Side-chain changes in a minibinder against the TetD protein of transposon Tn10

Target, TetD from Bacillota (possibly a single domain of the protein): MDSLKRMNDALNYIEENLDGEIDFKEVARLAFCSEYHFQRMFSFLAGASLSEYIRRRRLTVAAFELNNSNIRIIDLAIKYGYKSPDSFTRAFQSLHGITPSEARYNGKSLKAYPPMTFQLSIKAIW

Starting minibinder, 74 residues: GKLIITVKKNKDDVEIIHIYDFEEEALKKYPKDELEYLAEEAEQLIFLLPDQEDSEDFQALKEFYEKIKKVLNQ

Predicted structure:
Amino acid sequence: MDSLKRMNDALNYIEENLDGEIDFKEVARLAFCSEYHFQRMFSFLAGASLSEYIRRRRLTVAAFELNNSNIRIIDLAIKYGYKSPDSFTRAFQSLHGITPSEARYNGKSLKAYPPMTFQLSIKAIW
Amino acid sequence: GKLIITVKKNKDDVEIIHIYDFEEEALKKYPKDELEYLAEEAEQLIFLLPDQEDSEDFQALKEFYEKIKKVLNQ
Repeated sequence: MDSLKRMNDALNYIEENLDGEIDFKEVARLAFCSEYHFQRMFSFLAGASLSEYIRRRRLTVAAFELNNSNIRIIDLAIKYGYKSPDSFTRAFQSLHGITPSEARYNGKSLKAYPPMTFQLSIKAIW
Repeated sequence: GKLIITVKKNKDDVEIIHIYDFEEEALKKYPKDELEYLAEEAEQLIFLLPDQEDSEDFQALKEFYEKIKKVLNQ
């Protein structure tokens, strides 16, 4: 109960801060474990690294923002933590298959990578 | 026996992520580094589910962990 809930609370914090700086000390504090232990638990449950999850979430939210605003690509790149428009464009294209510019005008069917909230069950069978 | 771990990652994504055969003879066939990894996974699950400690399924998880440790110490 408490440990899994704390992990999910930390994931909610990450979700609320995709468009800014994610403070991994705060993630660890919310989860009541070290950053390293949180990353290991996440990888076990999700089957992917925390950094890849955040990258996919940021690129998904960025795609929605492109459809709902006139934000410049350079500003979007900065907003989601990219050092340059070129690195953002490469990551975006790698995940979505088209550039941010193309997605703004043609990208209504992009794959969404949804936020995660974990529930676990265990069943023993003879 | 077998231990099945099911993870729901969001409202629409539920999958079985692990099926473990927790009989001692099956565990003895694992390389040592894989047993160490399994022990860590079991320990993480036990940590994540403390409020379920009275269930038979949770006790089987604890037995799985103890069997791994037993095999590692032989």

The site has a strand portion and a helical portion. The binder's first strand, K2 to K8, pairs through backbone hydrogen bonds with target residues Q119 to I125, and binder side chains lie against target F118, L120, I122 and A124. The binder's second helix crosses a helical surface formed by target S3, L4, R40, M41, F44 and L45, while its third helix meets the target strand around I122. All structures and binding outcomes here come from computation, and none is confirmed by measurement.

Each step makes a change in the binder and compares the result with the incumbent, the best design up to that point.

Step 1. With P50→D, the binder is predicted to bind the target more tightly. The proline, in the loop after the second helix, only grazes target M1 and S3. Aspartate hydrogen bonds to both the backbone and the side chain of target S3, although binder L48 loses its contact with that serine. A short carboxylate is a good acceptor for the exposed donors near the start of a helix, which probably explains the gain. D50 is carried forward in the new incumbent.

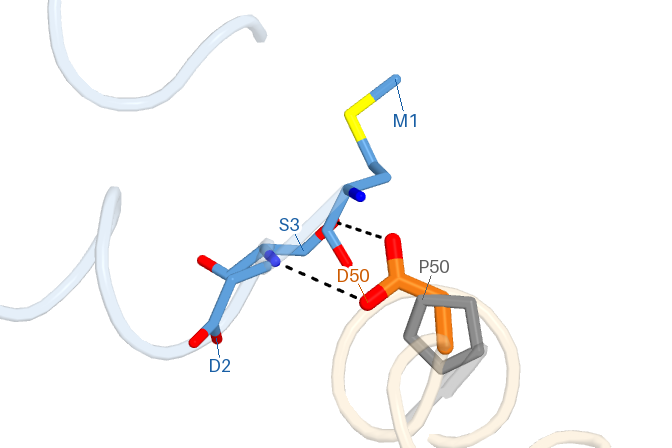
P50→D beside target M1, D2 and S3, with the old side chain in gray, the new one in orange and the target residues in blue. Only one of the repeated predictions is pictured each time, with dashes for its possible hydrogen bonds; the text goes by what most predictions agree on, which may be fewer bonds.

Step 2. The modelled interface after L3→Q is much less stable. In the incumbent, this first-strand leucine rests against target I122 and A124. The glutamine variant cannot be placed reliably on the target, so its contacts are unknown. A polar amide is presumably a poor partner for these nonpolar side chains, and L3 stays.

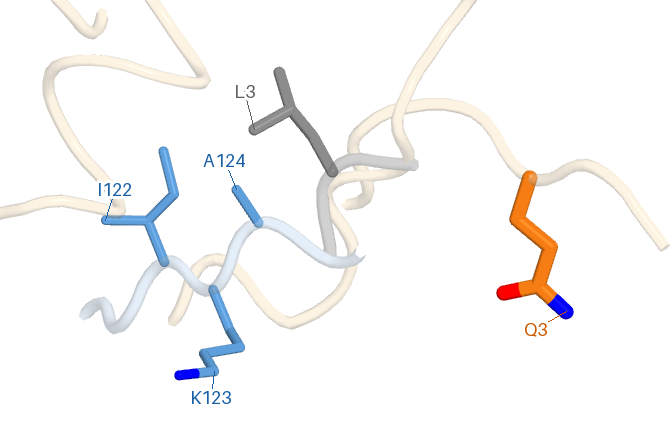
L3→Q, with the variant laid onto the earlier design's pose, beside target I122, K123 and A124.

Step 3. For the binder carrying I4→L, the computed association is disfavored relative to the incumbent. Both residues make a backbone hydrogen bond with target K123 and touch target I125. Elsewhere, binder V7 loses target L45, binder D50 loses its bond to the backbone of target S3, and binder D51 comes against target D2. The local contacts do not explain the result, though the β-branched isoleucine may hold the strand in shape better than leucine does. I4 is retained.

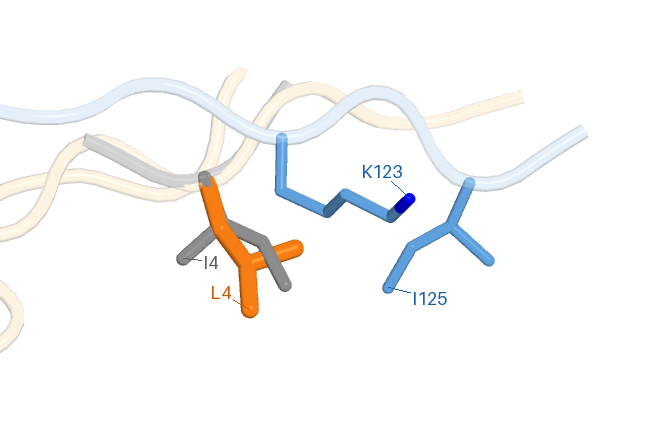
I4→L beside target K123 and I125.

Step 4. With H18→D, the binder appears in the prediction to bind far less tightly. The histidine extends from the binder's second strand to lie against target F44, and the aspartate variant yields no trustworthy model of the complex. Replacing a ring with a small charged group probably removes cover from the phenylalanine, and aspartate also tends to destabilize strands. The incumbent keeps H18.

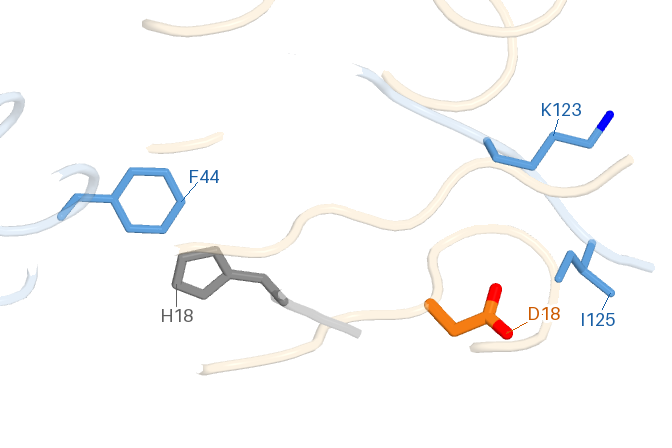
H18→D, with the variant laid onto the earlier design's pose, beside target F44, K123 and I125.

Step 5. The interface after D51→E is predicted to be about as stable as before. This loop aspartate sits close to target D2, a residue of like charge. The longer glutamate adds direct contact with D2 but keeps the same charge pairing, so any repulsion probably persists. D51 remains.

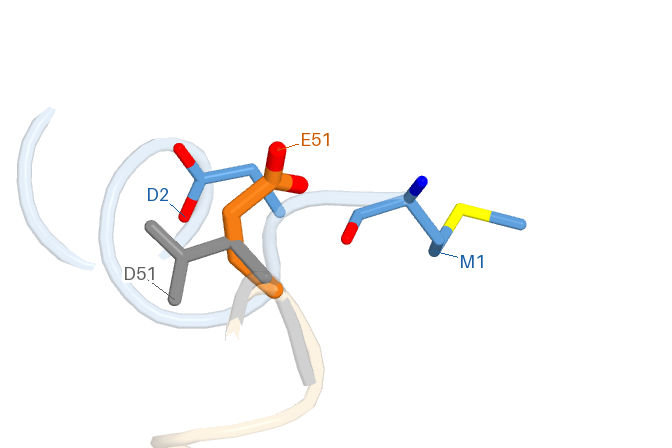
D51→E beside target M1 and D2.

Step 6. For the binder carrying D57→M, the predicted association is strongly disfavored. From the third helix, the aspartate lies against target I122 and K123 and hydrogen bonds to the backbone of target A124. Methionine touches target S121 and I122 but gives up K123 and the hydrogen bond. Binder L48 regains target S3, while binder F47 loses target M41 and binder D50 loses its bond to the S3 backbone. The likely lesson is that added nonpolar surface cannot replace an acceptor at this exposed stretch of target backbone. D57 is kept.

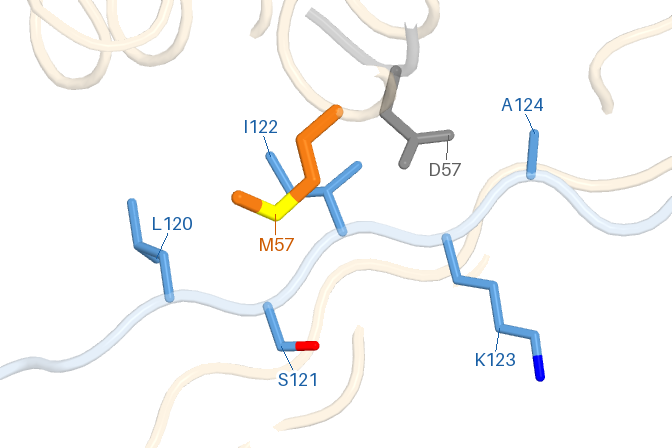
D57→M beside target L120, S121, I122, K123 and A124.

Step 7. With T6→I, the binder is expected to bind much less tightly. The threonine lies in the middle of the paired strand and makes a backbone hydrogen bond with target S121. With isoleucine, the position of the binder on the target becomes uncertain. Isoleucine could in principle make the same backbone bond, so the known contacts leave the loss unexplained. A small hydroxyl side chain may simply suit the polar neighborhood of target S121 and K123 better. T6 stays.

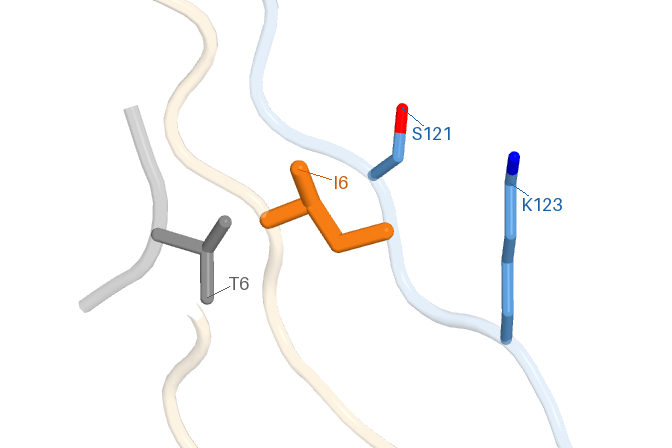
T6→I beside target S121 and K123.

Step 8. The computed interface after Y20→F is about as stable as the incumbent's. This second-strand tyrosine only brushes target F44, and phenylalanine makes no persistent contact with the target. Binder F47 picks up a contact with target H37, without evident benefit. The hydroxyl seems to matter little at the rim of the site, and the incumbent keeps Y20.

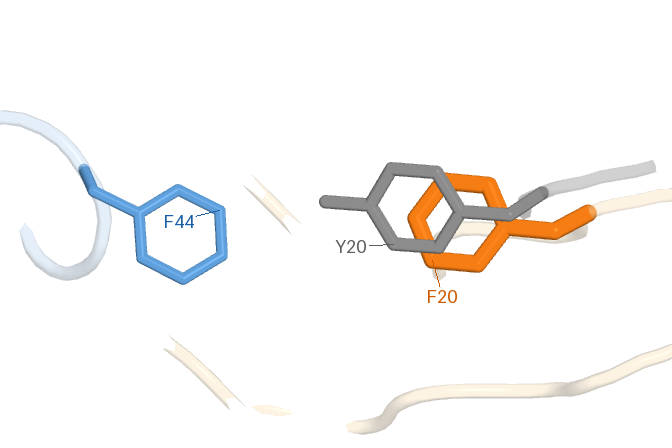
Y20→F beside target F44.

Step 9. For the binder carrying V7→F, the modelled association is heavily disfavored. The first-strand valine fits among target L45, F118 and L120, where the helical and strand portions of the site meet. Phenylalanine keeps L45 and F118 but loses L120. Binder K9 also loses its packing against target A46 and M116, while binder F47 gains target H37. The ring is probably too large for this recess and displaces the end of the strand, so hydrophobic character alone is not enough. V7 is retained.

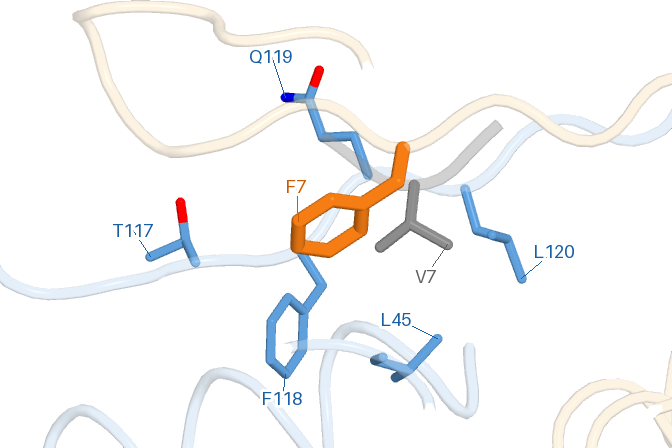
V7→F beside target L45, T117, F118, Q119 and L120.

Step 10. With K8→L, the binder is predicted to bind less tightly. At the end of the first strand, lysine and leucine both make a backbone hydrogen bond with target Q119 and lie along that residue. The unchanged contacts offer no explanation, although a wholly nonpolar side chain may be poorly suited to a position beside a glutamine. K8 remains.

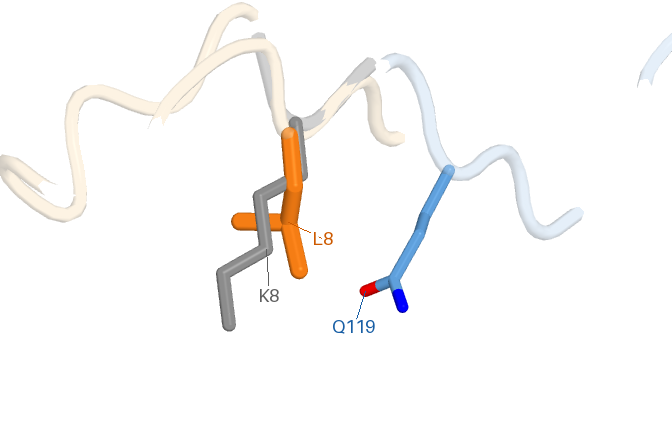
K8→L beside target Q119.

Step 11. The interface after D50→R is less stable in the prediction. Arginine loses the aspartate's hydrogen bonds to target S3 and finds no lasting partner of its own. Binder F47 also loses its backbone hydrogen bond to S3, and binder L48 loses target L4. Together with step 1, this suggests that the position needs a short acceptor, a role that neither proline nor arginine can fill. D50 stays.

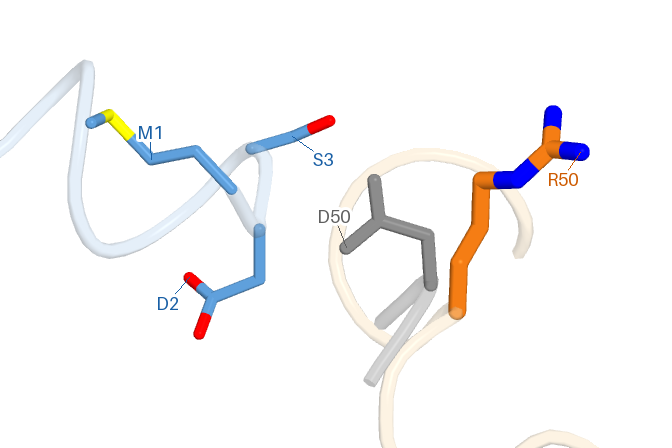
D50→R beside target M1, D2 and S3.

Step 12. For the binder carrying K8→E, the computed association is on par with the incumbent. Glutamate keeps the backbone hydrogen bond with target Q119 but no longer packs along it. Neither that packing nor the positive charge therefore seems necessary. Since leucine keeps the packing and fares worse, the position apparently prefers a polar side chain, of either charge. The incumbent keeps K8.

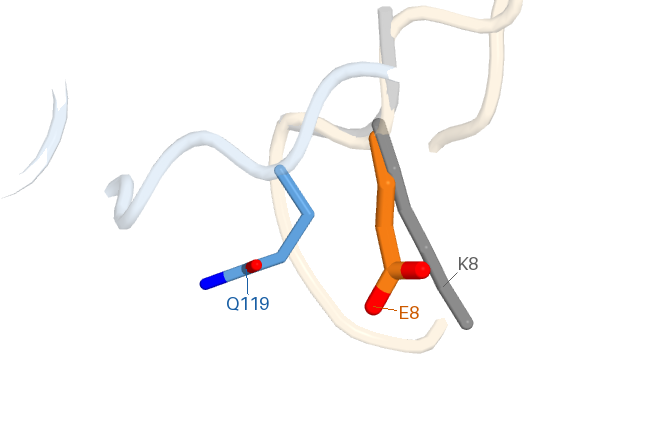
K8→E beside target Q119.

Step 13. With Q44→F, the binder is predicted to bind more tightly. The glutamine, on the second helix, makes only glancing contact with target R40, M41 and F44. The new phenylalanine settles against all of these and against target H37, and binder L48 gains a contact with target M7. An aromatic ring suits a hollow lined by other rings, a methionine and the aliphatic stem of an arginine, and it probably fills space that glutamine leaves open. Binder F44 joins D50 in the new incumbent.

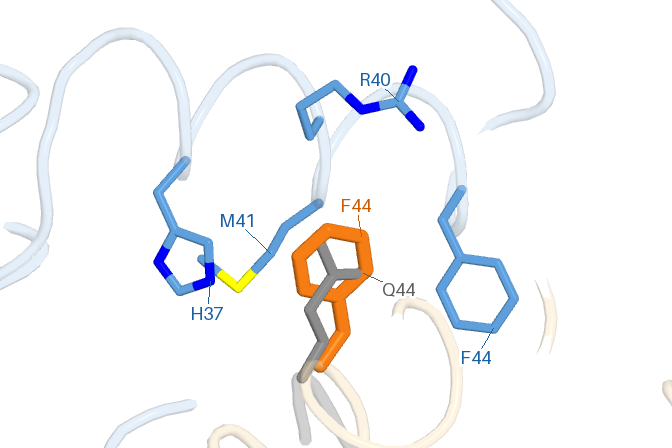
Q44→F beside target H37, R40, M41 and F44.

Step 14. The modelled interface after E56→P is about as stable as before. Neither residue makes sustained contact with the target from this third-helix position. Proline often disrupts helices but is tolerated near their beginnings, which may be why it has little effect here even next to binder D57. E56 is kept.

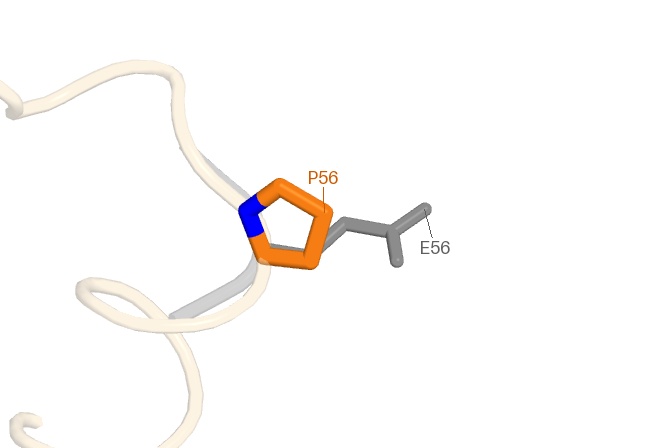
E56→P, with no target residue close enough to be drawn.

Step 15. For the binder carrying L3→Q, now in the incumbent that contains F44, the predicted association is disfavored. The penalty is smaller than in step 2, and this time the complex can be modelled. Glutamine touches target I122 and K123 but loses leucine's contact with target A124, and binder F22 loses the contact it has with target W126 in the incumbent. The added packing at position 44 may help hold the binder in place, but both steps point to a nonpolar residue at position 3. L3 stays.

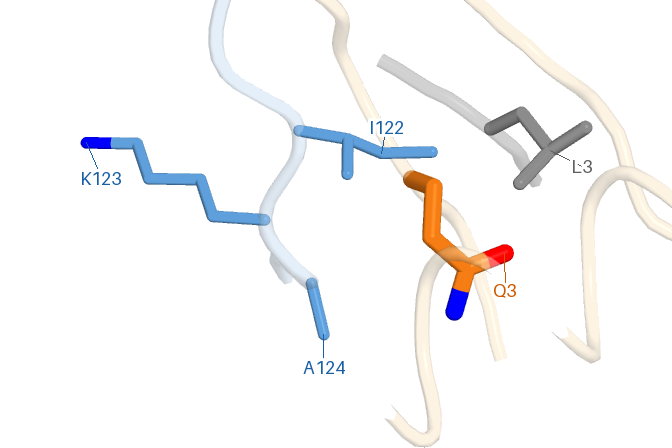
L3→Q beside target I122, K123 and A124.

Step 16. With D12→P, the binder is expected to bind less tightly. Neither residue has a steady contact with the target from this loop after the first strand. However, nearby binder K9 loses its packing against target A46 and its backbone hydrogen bond with target T117. Proline probably acts indirectly, by constraining the loop into a less suitable shape. D12 is retained.

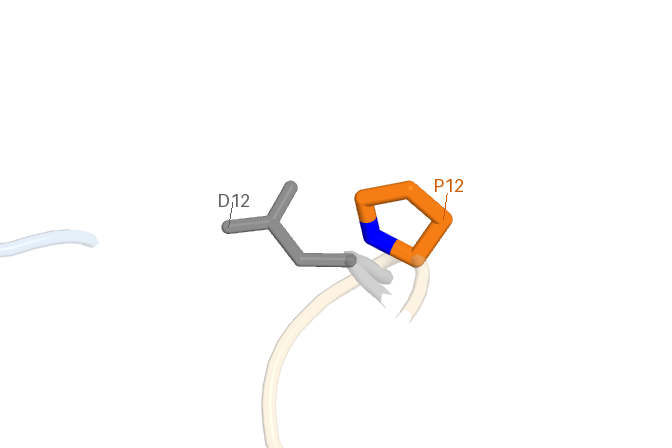
D12→P, with no target residue close enough to be drawn.

Step 17. The interface after K9→L is predicted to be about as stable as the incumbent's. This loop lysine hydrogen bonds to the backbone of target A46, lies against target A46 and F118, and makes a backbone hydrogen bond with target T117. Leucine keeps only the F118 contact, while binder I16 comes against A46. The new nonpolar contact may offset the lost bonds. The result also cautions against attributing step 16 solely to the lost K9 contacts. K9 remains.

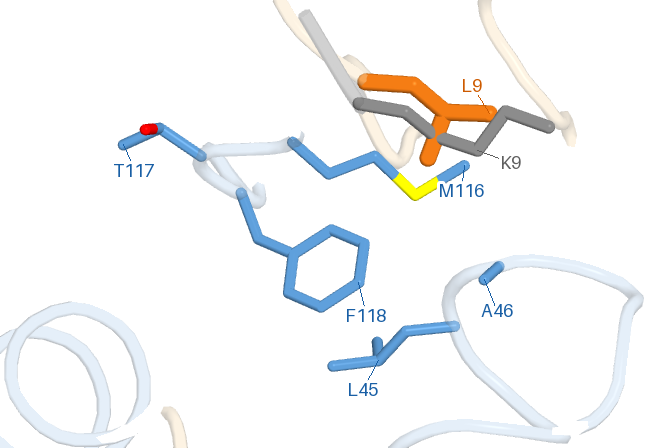
K9→L beside target L45, A46, M116, T117 and F118.

The best design overall is the incumbent from step 13, which carries P50→D and Q44→F. Its predicted binding is far better than that of the starting design, and its interface is modelled with confidence. In this model, binder D50 also forms a salt bridge with target R6, and binder F22 and A60 lie against target W126.

Final minibinder: GKLIITVKKNKDDVEIIHIYDFEEEALKKYPKDELEYLAEEAEFLIFLLDDQEDSEDFQALKEFYEKIKKVLNQ

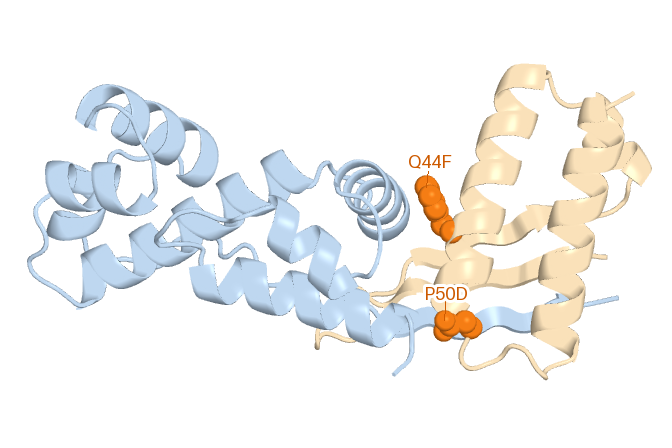
The whole final complex, with the target in pale blue, the binder in pale orange and the side chains that differ from the start as orange spheres.

For this target, the predictions favor a binder that pairs a strand with target Q119 to I125 and lays a helix across the neighboring helical surface. Along the binder strand, they favor a nonpolar leucine at position 3 against target I122 and A124, isoleucine over leucine at 4, threonine over isoleucine at 6, a compact valine at 7 beside target L45 and L120, and a polar residue of either charge at 8. On the helical surface, they favor an aromatic ring at binder position 44 among target H37, R40, M41 and F44, with binder H18 also covering target F44. Binder L45, F47, L48 and L49 supply much of the surrounding nonpolar contact, although no step tests them. Short acidic side chains are favored where the target offers hydrogen-bond donors, at binder position 50 for target S3 and R6 and at 57 for the backbone of target A124.

The predictions disfavor glutamine at binder position 3, aspartate at 18, a bulky ring at 7, a nonpolar replacement at 6, 8 or 57, arginine at 50 and proline at 12. Positions 9, 20, 51 and 56 each tolerate the change tried, with no clear predicted gain.